The target is bacterial guanylate kinase, the enzyme that converts GMP to GDP. Its binding site combines strands bearing aromatic and aliphatic side chains with loops rich in polar and charged residues.

Target sequence: MAGQLYVLSGPSGTGKSVIIRELRKKVAGLDYCVSHTTRKPRNNETNGADYHFVDMETFKAMIQRGDFIEWAQVYDDYYGTSVSELEGKIEQGHDVIMDIDVQGARNIRKRYRQSTLIYVLPPSMETLEKRLKERATDPQEVIKRRIEKALSEIGNCRWYDYIVFNEDLDAAVEEAKSIIVSKRCRTPSRLSMVEKRLGVKLTRNNFPGSK

Starting minibinder, 66 residues: VSQELFDELADVFGHHGLASVDDLRDRLAENGYPDIRVERSDDGNQIIFKRPDGTPYTKEELLAAQ

Structure prediction before any mutation:
């Protein structure tokens, strides 16, 4: 039974990473992808848990064959989220949650038709501006650019599957949890469990028009 | 920027990807570097640390910045 992919997007300052952290505490079987990196592991890090540590040749080969959902370089080191990592977890029956920007979410929508896209927003424009201004040391022009970027991105919520307003964190987490739990209960997701738990065989030959 | 802070920033990016770029900027400001900018390269596949005038830091310059 395959898992499902959930994507959170939204403006900076809306608490996406906090929502993901709380969801992973409250929802069993909700994984986060382990990234690949070319940097060396530290003493307390484990390959396959903290990162998939690979050499540069391997990373570049993965780039060439299109095996990254996204990747980028930070000076001498490369980081990426692999298609193989995501699909492996899904095939094992794990749900996966990711925070992905709008452009990445557009690519996810095209590649993973069954994915669920959630857009997180503050309760009002006033709240968004306040959260972006809370770092009072920023130059006013930087704050203006951040507000303008957020405004230009918000229109993208129109093609997301769900919108969650984050005014109260616990309420936002409960709404996101409800989306995940609801998706887990869909008929296609549960047919194998019916067969297993009730000892019945649900075959397409039992219904007209089945393939 | 200390090696320790830089390692933290790189790991925030490494674990959360491109969606975290604005969060790197916020962490720099919280740690006493409000003027360091964090942006994607024009081709989208590089994270660049920049001065307020847009001049990129080399890694060595960033680690030496006060």

None of these binders has been made or assayed; all structures and outcomes are computed. Each candidate is compared with the parent, the best design so far. Positions always refer to the binder, while names such as S35 are target residues unless marked as the binder's.

## Candidate 1

Problem: What follows from G to I at position 14, A to R at 29, R to A at 40 and K to R at 59? The glycine backbone hydrogen-bonds to S35, alanine lacks steady contacts, arginine pairs with D101 and lysine touches Y75.

Solution: The modelled interface deteriorates sharply. Isoleucine meets Y79, but the binder shifts. Lost salt bridges to D101, R39 and R42 probably outweigh a new one to D77.

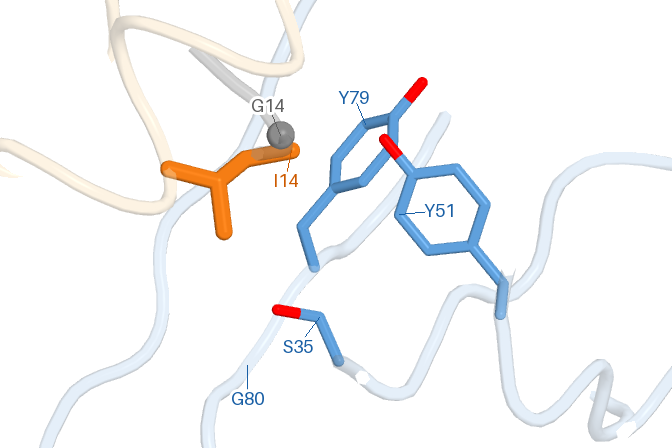
G to I at position 14 near S35 and Y79, with the old residue gray, the new orange and the target blue. Throughout, dashed lines are the polar contacts of just the one model drawn; the discussion ignores those that don't recur across predictions.

## Candidate 2

Problem: Binder F6 touches V74 and Y75, binder D11 pairs with R39 and R42, and positions 45 and 47 hydrogen-bond to Q73's backbone. How do F to M at position 6, D to E at 11, N to D at 45 and I to S at 47 fare?

Solution: They bring severe deterioration of the modelled interface. No reliable placement emerges, so contacts cannot identify the cause.

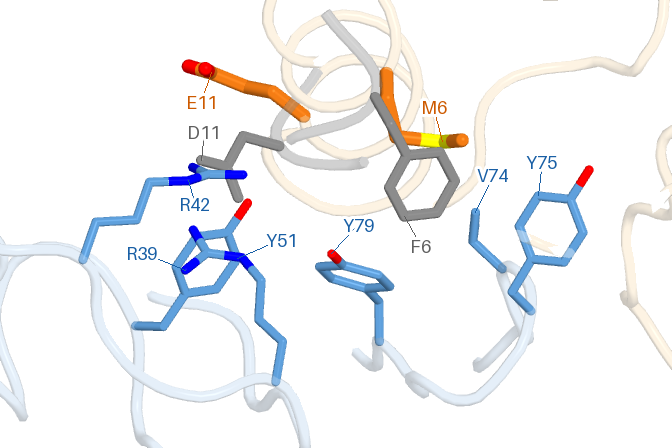
D to E at position 11 and F to M at 6, with R39, R42, V74 and Y75.

## Candidate 3

Problem: Binder N45 rests against W71 and hydrogen-bonds to the backbones of W71 and Q73. What does N to H at position 45 do?

Solution: The modelled interface holds steady, probably because histidine preserves all these contacts.

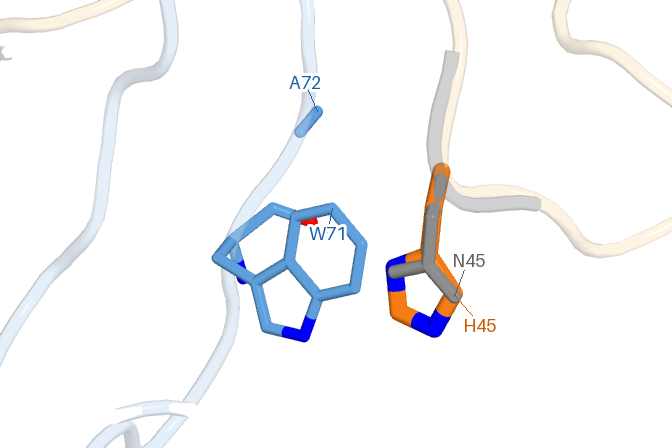
N to H at position 45, beside W71 and A72.

## Candidate 4

Problem: What about F to A at position 6, L to M at 18, D to E at 22 and F to Q at 49? Both phenylalanines touch Y75, leucine meets E70 and aspartate meets S12.

Solution: The modelled interface deteriorates greatly, leaving the binder's placement uncertain. Stripping two rings from around Y75 may contribute.

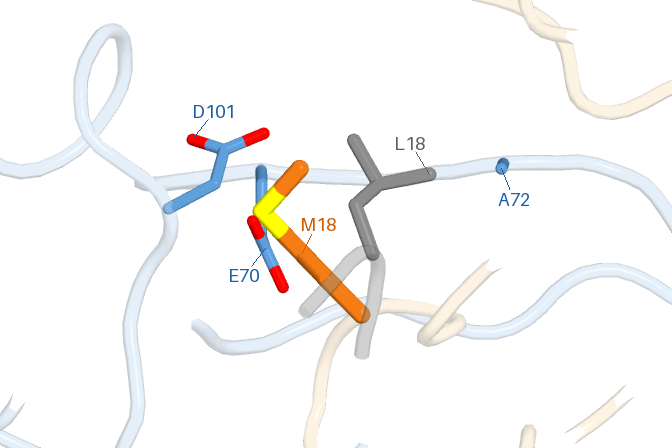
L to M at position 18, overlaid on the parent's pose, near E70, A72 and D101.

## Candidate 5

Problem: The mutations are G to W at position 17, D to T at 22, D to E at 26 and K to V at 59. The originals respectively graze E70, touch S12, pair with R135 and R146, and meet Y75. What happens?

Solution: A large deterioration of the modelled interface follows. The binder shifts, tryptophan only brushes D99, and position 26 loses its salt bridges, plausibly part of the cost.

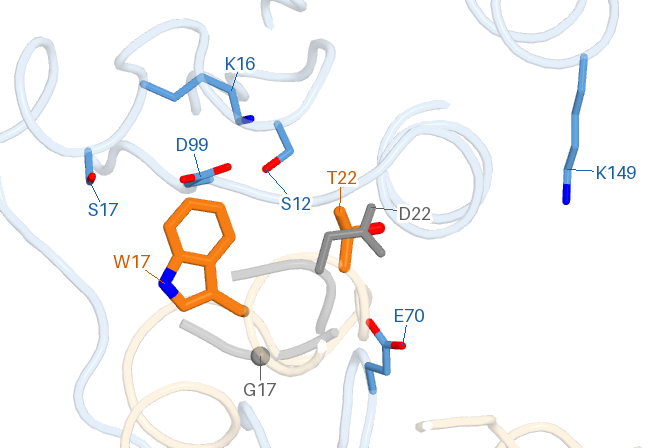
G to W at position 17 and D to T at 22, with S12, E70 and D99.

## Candidate 6

Problem: Binder A19, in a loop, lies against I100. How does A to H at position 19 compare?

Solution: Little changes in the modelled interface's quality. The new histidine hydrogen-bonds to D99 as binder H16 lets go of it, perhaps an even trade.

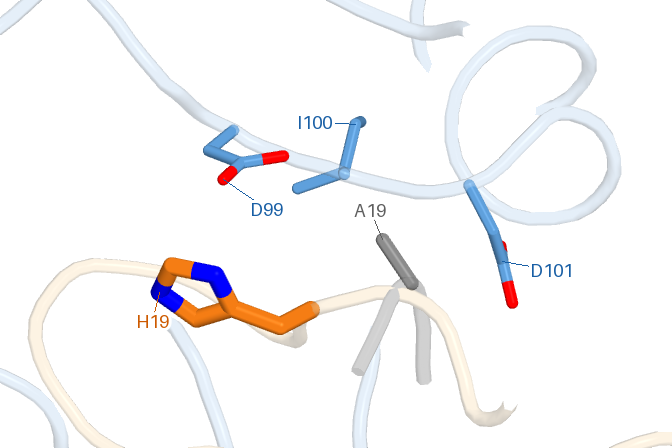
A to H at position 19, beside D99, I100 and D101.

## Candidate 7

Problem: Binder F6, on the first helix, leans on V74 and Y75. What comes of F to Y at position 6?

Solution: The modelled interface fares about equally. Although the binder shifts, tyrosine keeps both contacts, suggesting that either ring serves.

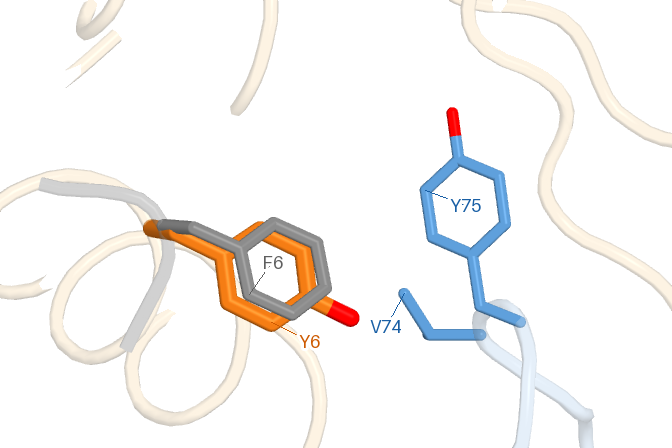
F to Y at position 6, with V74 and Y75.

## Candidate 8

Problem: Consider A to Q at position 10, F to N at 13, D to N at 22 and I to V at 47. Alanine grazes Y51 and Y79, phenylalanine covers A72, V74 and Y79, aspartate touches S12 and isoleucine meets V74. What results?

Solution: The modelled interface deteriorates. Positions 10 and 22 gain hydrogen bonds in a shifted pose, but lost hydrophobic packing at 13 may cost more.

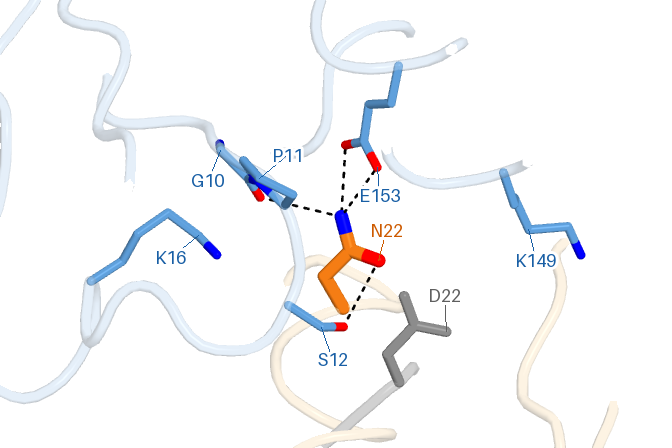
D to N at position 22, near G10, P11, S12 and E153.

## Candidate 9

Problem: Binder D7 touches R42, binder D11 pairs with R39 and R42, and positions 13 and 59 meet V74 and Y75 respectively. What follows D to E at position 7, D to W at 11, F to T at 13 and K to A at 59?

Solution: Here the modelled interface deteriorates heavily. Glutamate takes over both arginines, tryptophan reaches Y32 and the binder moves. Added bulk at 11 and reduced packing at 13 are possible causes.

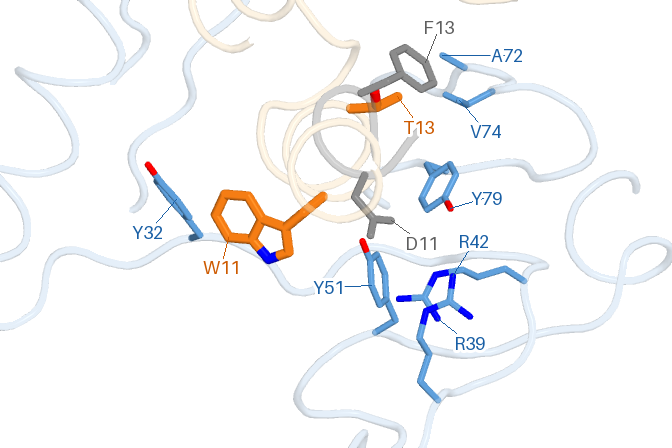
D to W at position 11 and F to T at 13, with Y32, R39, R42 and V74.

## Candidate 10

Problem: How do D to L at position 22, P to L at 34, Q to R at 46 and I to K at 47 fare? The originals respectively touch S12, meet T137, graze Q73 and lie against V74.

Solution: The modelled interface deteriorates steeply, with no dependable binding geometry. A charge beside nonpolar V74 might contribute, but no contacts confirm this.

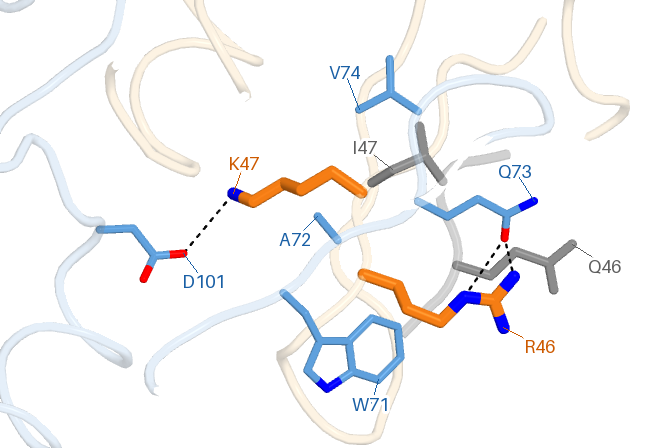
I to K at position 47 and Q to R at 46, near A72, Q73 and V74.

## Candidate 11

Problem: Binder G14 hydrogen-bonds to S35 through its backbone. What does G to A at position 14 change?

Solution: On balance, the modelled interface stays level. Alanine keeps that bond and reaches Y79, perhaps offsetting contacts lost at positions 13 and 15.

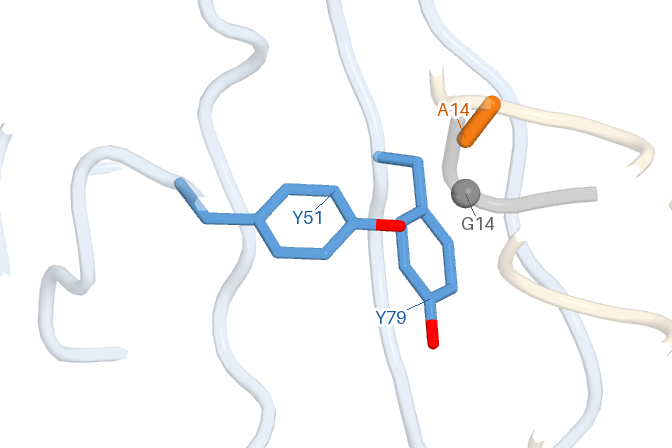
G to A at position 14, beside Y51 and Y79.

## Candidate 12

Problem: Take V to F at position 12, H to K at 15, D to S at 22 and R to F at 37. Histidine contacts Y32 and Y51, aspartate touches S12, and the others lack steady partners. What happens?

Solution: The modelled interface improves, making this candidate the parent. In a shifted pose, lysine pairs with D50, serine hydrogen-bonds to G10, S12 and K16, and binder F12 meets S17. Better polar matching probably helps, though no mutation is isolated.

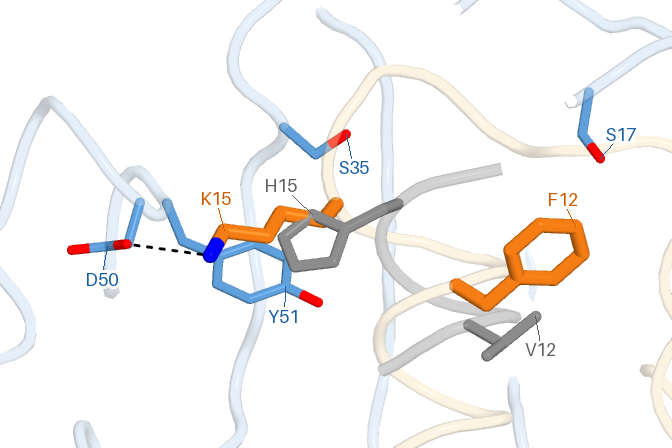
H to K at position 15 and V to F at 12, with S17, S35, D50 and Y51.

## Candidate 13

Problem: Binder D23, on the second helix, forms a salt bridge with K16 and lies near D99. What does D to S at position 23 do?

Solution: This mutation improves the modelled interface and is carried forward. Serine hydrogen-bonds to both K16 and D99. Its small, neutral side chain probably removes repulsion from D99 while suiting both charges.

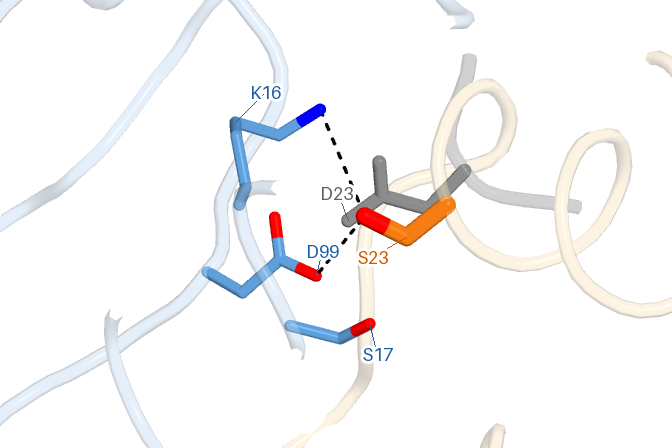
D to S at position 23, near K16, S17 and D99.

## Candidate 14

Problem: What follows F to V at position 12, K to H at 15, S to D at 23 and F to L at 37? The phenylalanines touch S17 and R146, lysine pairs with D50, and serine links K16 and D99.

Solution: The modelled interface deteriorates. Positions 12 and 37 disengage and the D50 salt bridge disappears. Aspartate again faces D99, a likely cost given candidate 13.

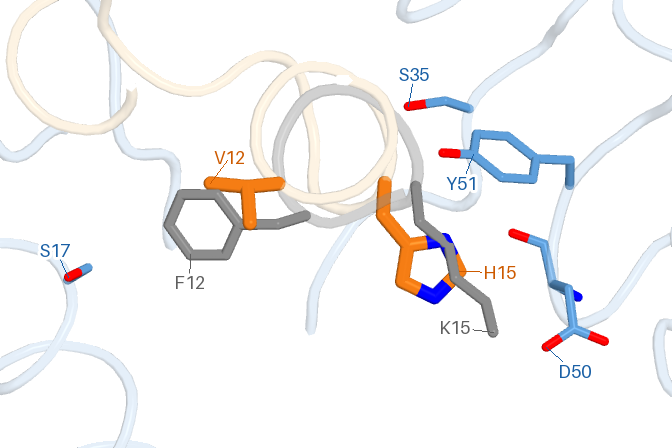
K to H at position 15 and F to V at 12, with S17, D50 and Y51.

## Candidate 15

Problem: In this parent, binder N45 touches W71 and hydrogen-bonds to Q73's backbone. How does N to H at position 45 fare here?

Solution: The modelled interface is about as good. Histidine adds a bond to W71's backbone while binder D7 loses its R42 salt bridge, possibly balancing out.

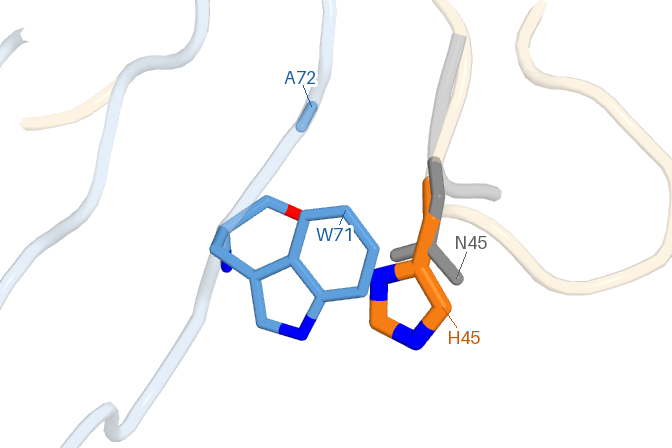
N to H at position 45, with W71 and A72.

## Candidate 16

Problem: The mutations are A to L at position 10, S to W at 23, D to N at 26 and K to I at 59. Alanine grazes Y79, serine links K16 and D99, aspartate contacts S12 and G13, and lysine touches Y75. What results?

Solution: The modelled interface deteriorates markedly. Tryptophan bonds to S17 instead, and asparagine turns to R135. Disrupting this polar network probably outweighs leucine's added packing against V74 and Y79.

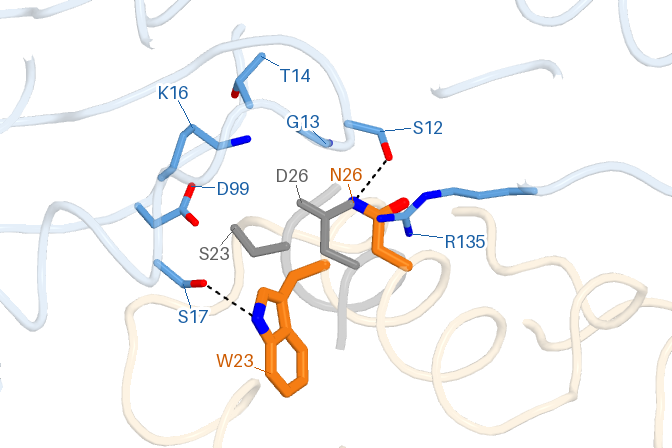
D to N at position 26 and S to W at 23, near S12, K16, S17, D99 and R135.

## Candidate 17

Problem: Binder A10 lightly contacts Y51 and Y79. What comes of A to I at position 10?

Solution: There is no clear gain or loss for the modelled interface. Isoleucine settles against Y79 while binder F6 leaves V74, apparently exchanging one contact for another.

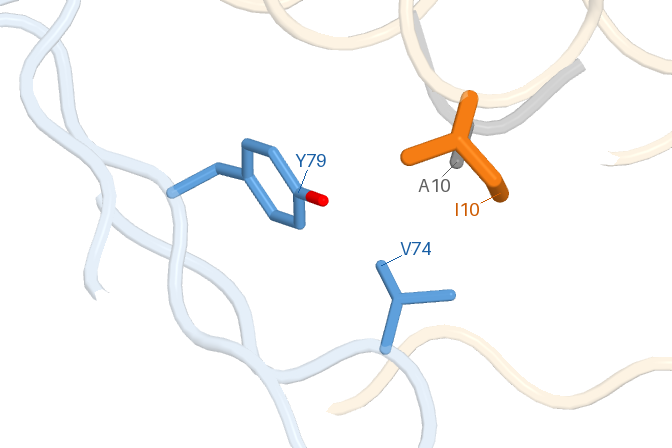
A to I at position 10, beside V74 and Y79.

## Candidate 18

Problem: Binder K59, on the third helix, rests against Y75. What does K to G at position 59 do?

Solution: The modelled interface holds its ground. Glycine only skims Y75, so the lysine seems dispensable, though new salt bridges elsewhere, to E134 and R135, may compensate.

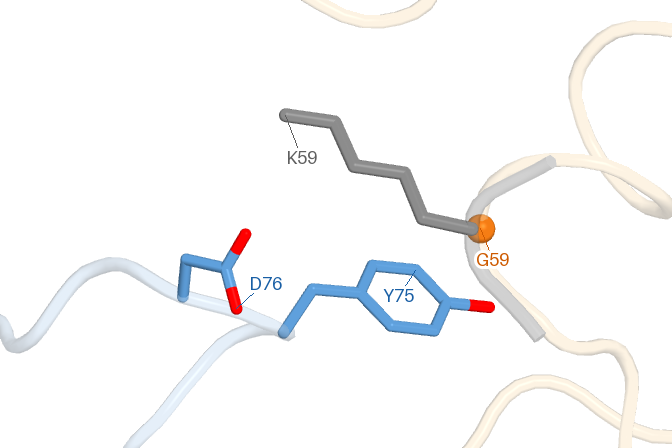
K to G at position 59, near Y75 and D76.

## What the target wants

Candidate 13 is the best design, with a confidently predicted interface. It carries V to F at position 12, H to K at 15, D to S at both 22 and 23, and R to F at 37.

Final sequence: VSQELFDELADFFGKHGLASVSSLRDRLAENGYPDIFVERSDDGNQIIFKRPDGTPYTKEELLAAQ

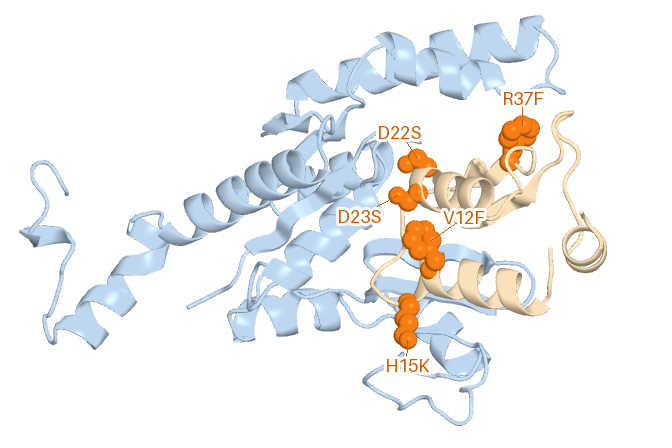
The final complex, with the target pale blue, the binder pale orange and mutated side chains as orange spheres.

The predictions favor hydrophobic side chains at positions 6, 13, 18, 47 and 49, covering the region around A72, V74 and Y75, with backbone pairing from 45 and 47 to Q73. They also favor complementary charges: acids at 7 and 11 facing R39 and R42, lysine at 15 facing D50, and arginine at 40 facing E70 and D101. Phenylalanines at 12 and 37 add packing. These preferences rest mostly on contacts and grouped mutations.

Near S12, K16 and D99, the predictions favor small, neutral hydrogen-bonding residues at 22 and 23, and serine at 23 is the only gain traced to one mutation. They argue against an acid at 23 and, less certainly, against bulky replacements at 11, 14, 17 or 23 and loss of the rings at 6, 13 and 49.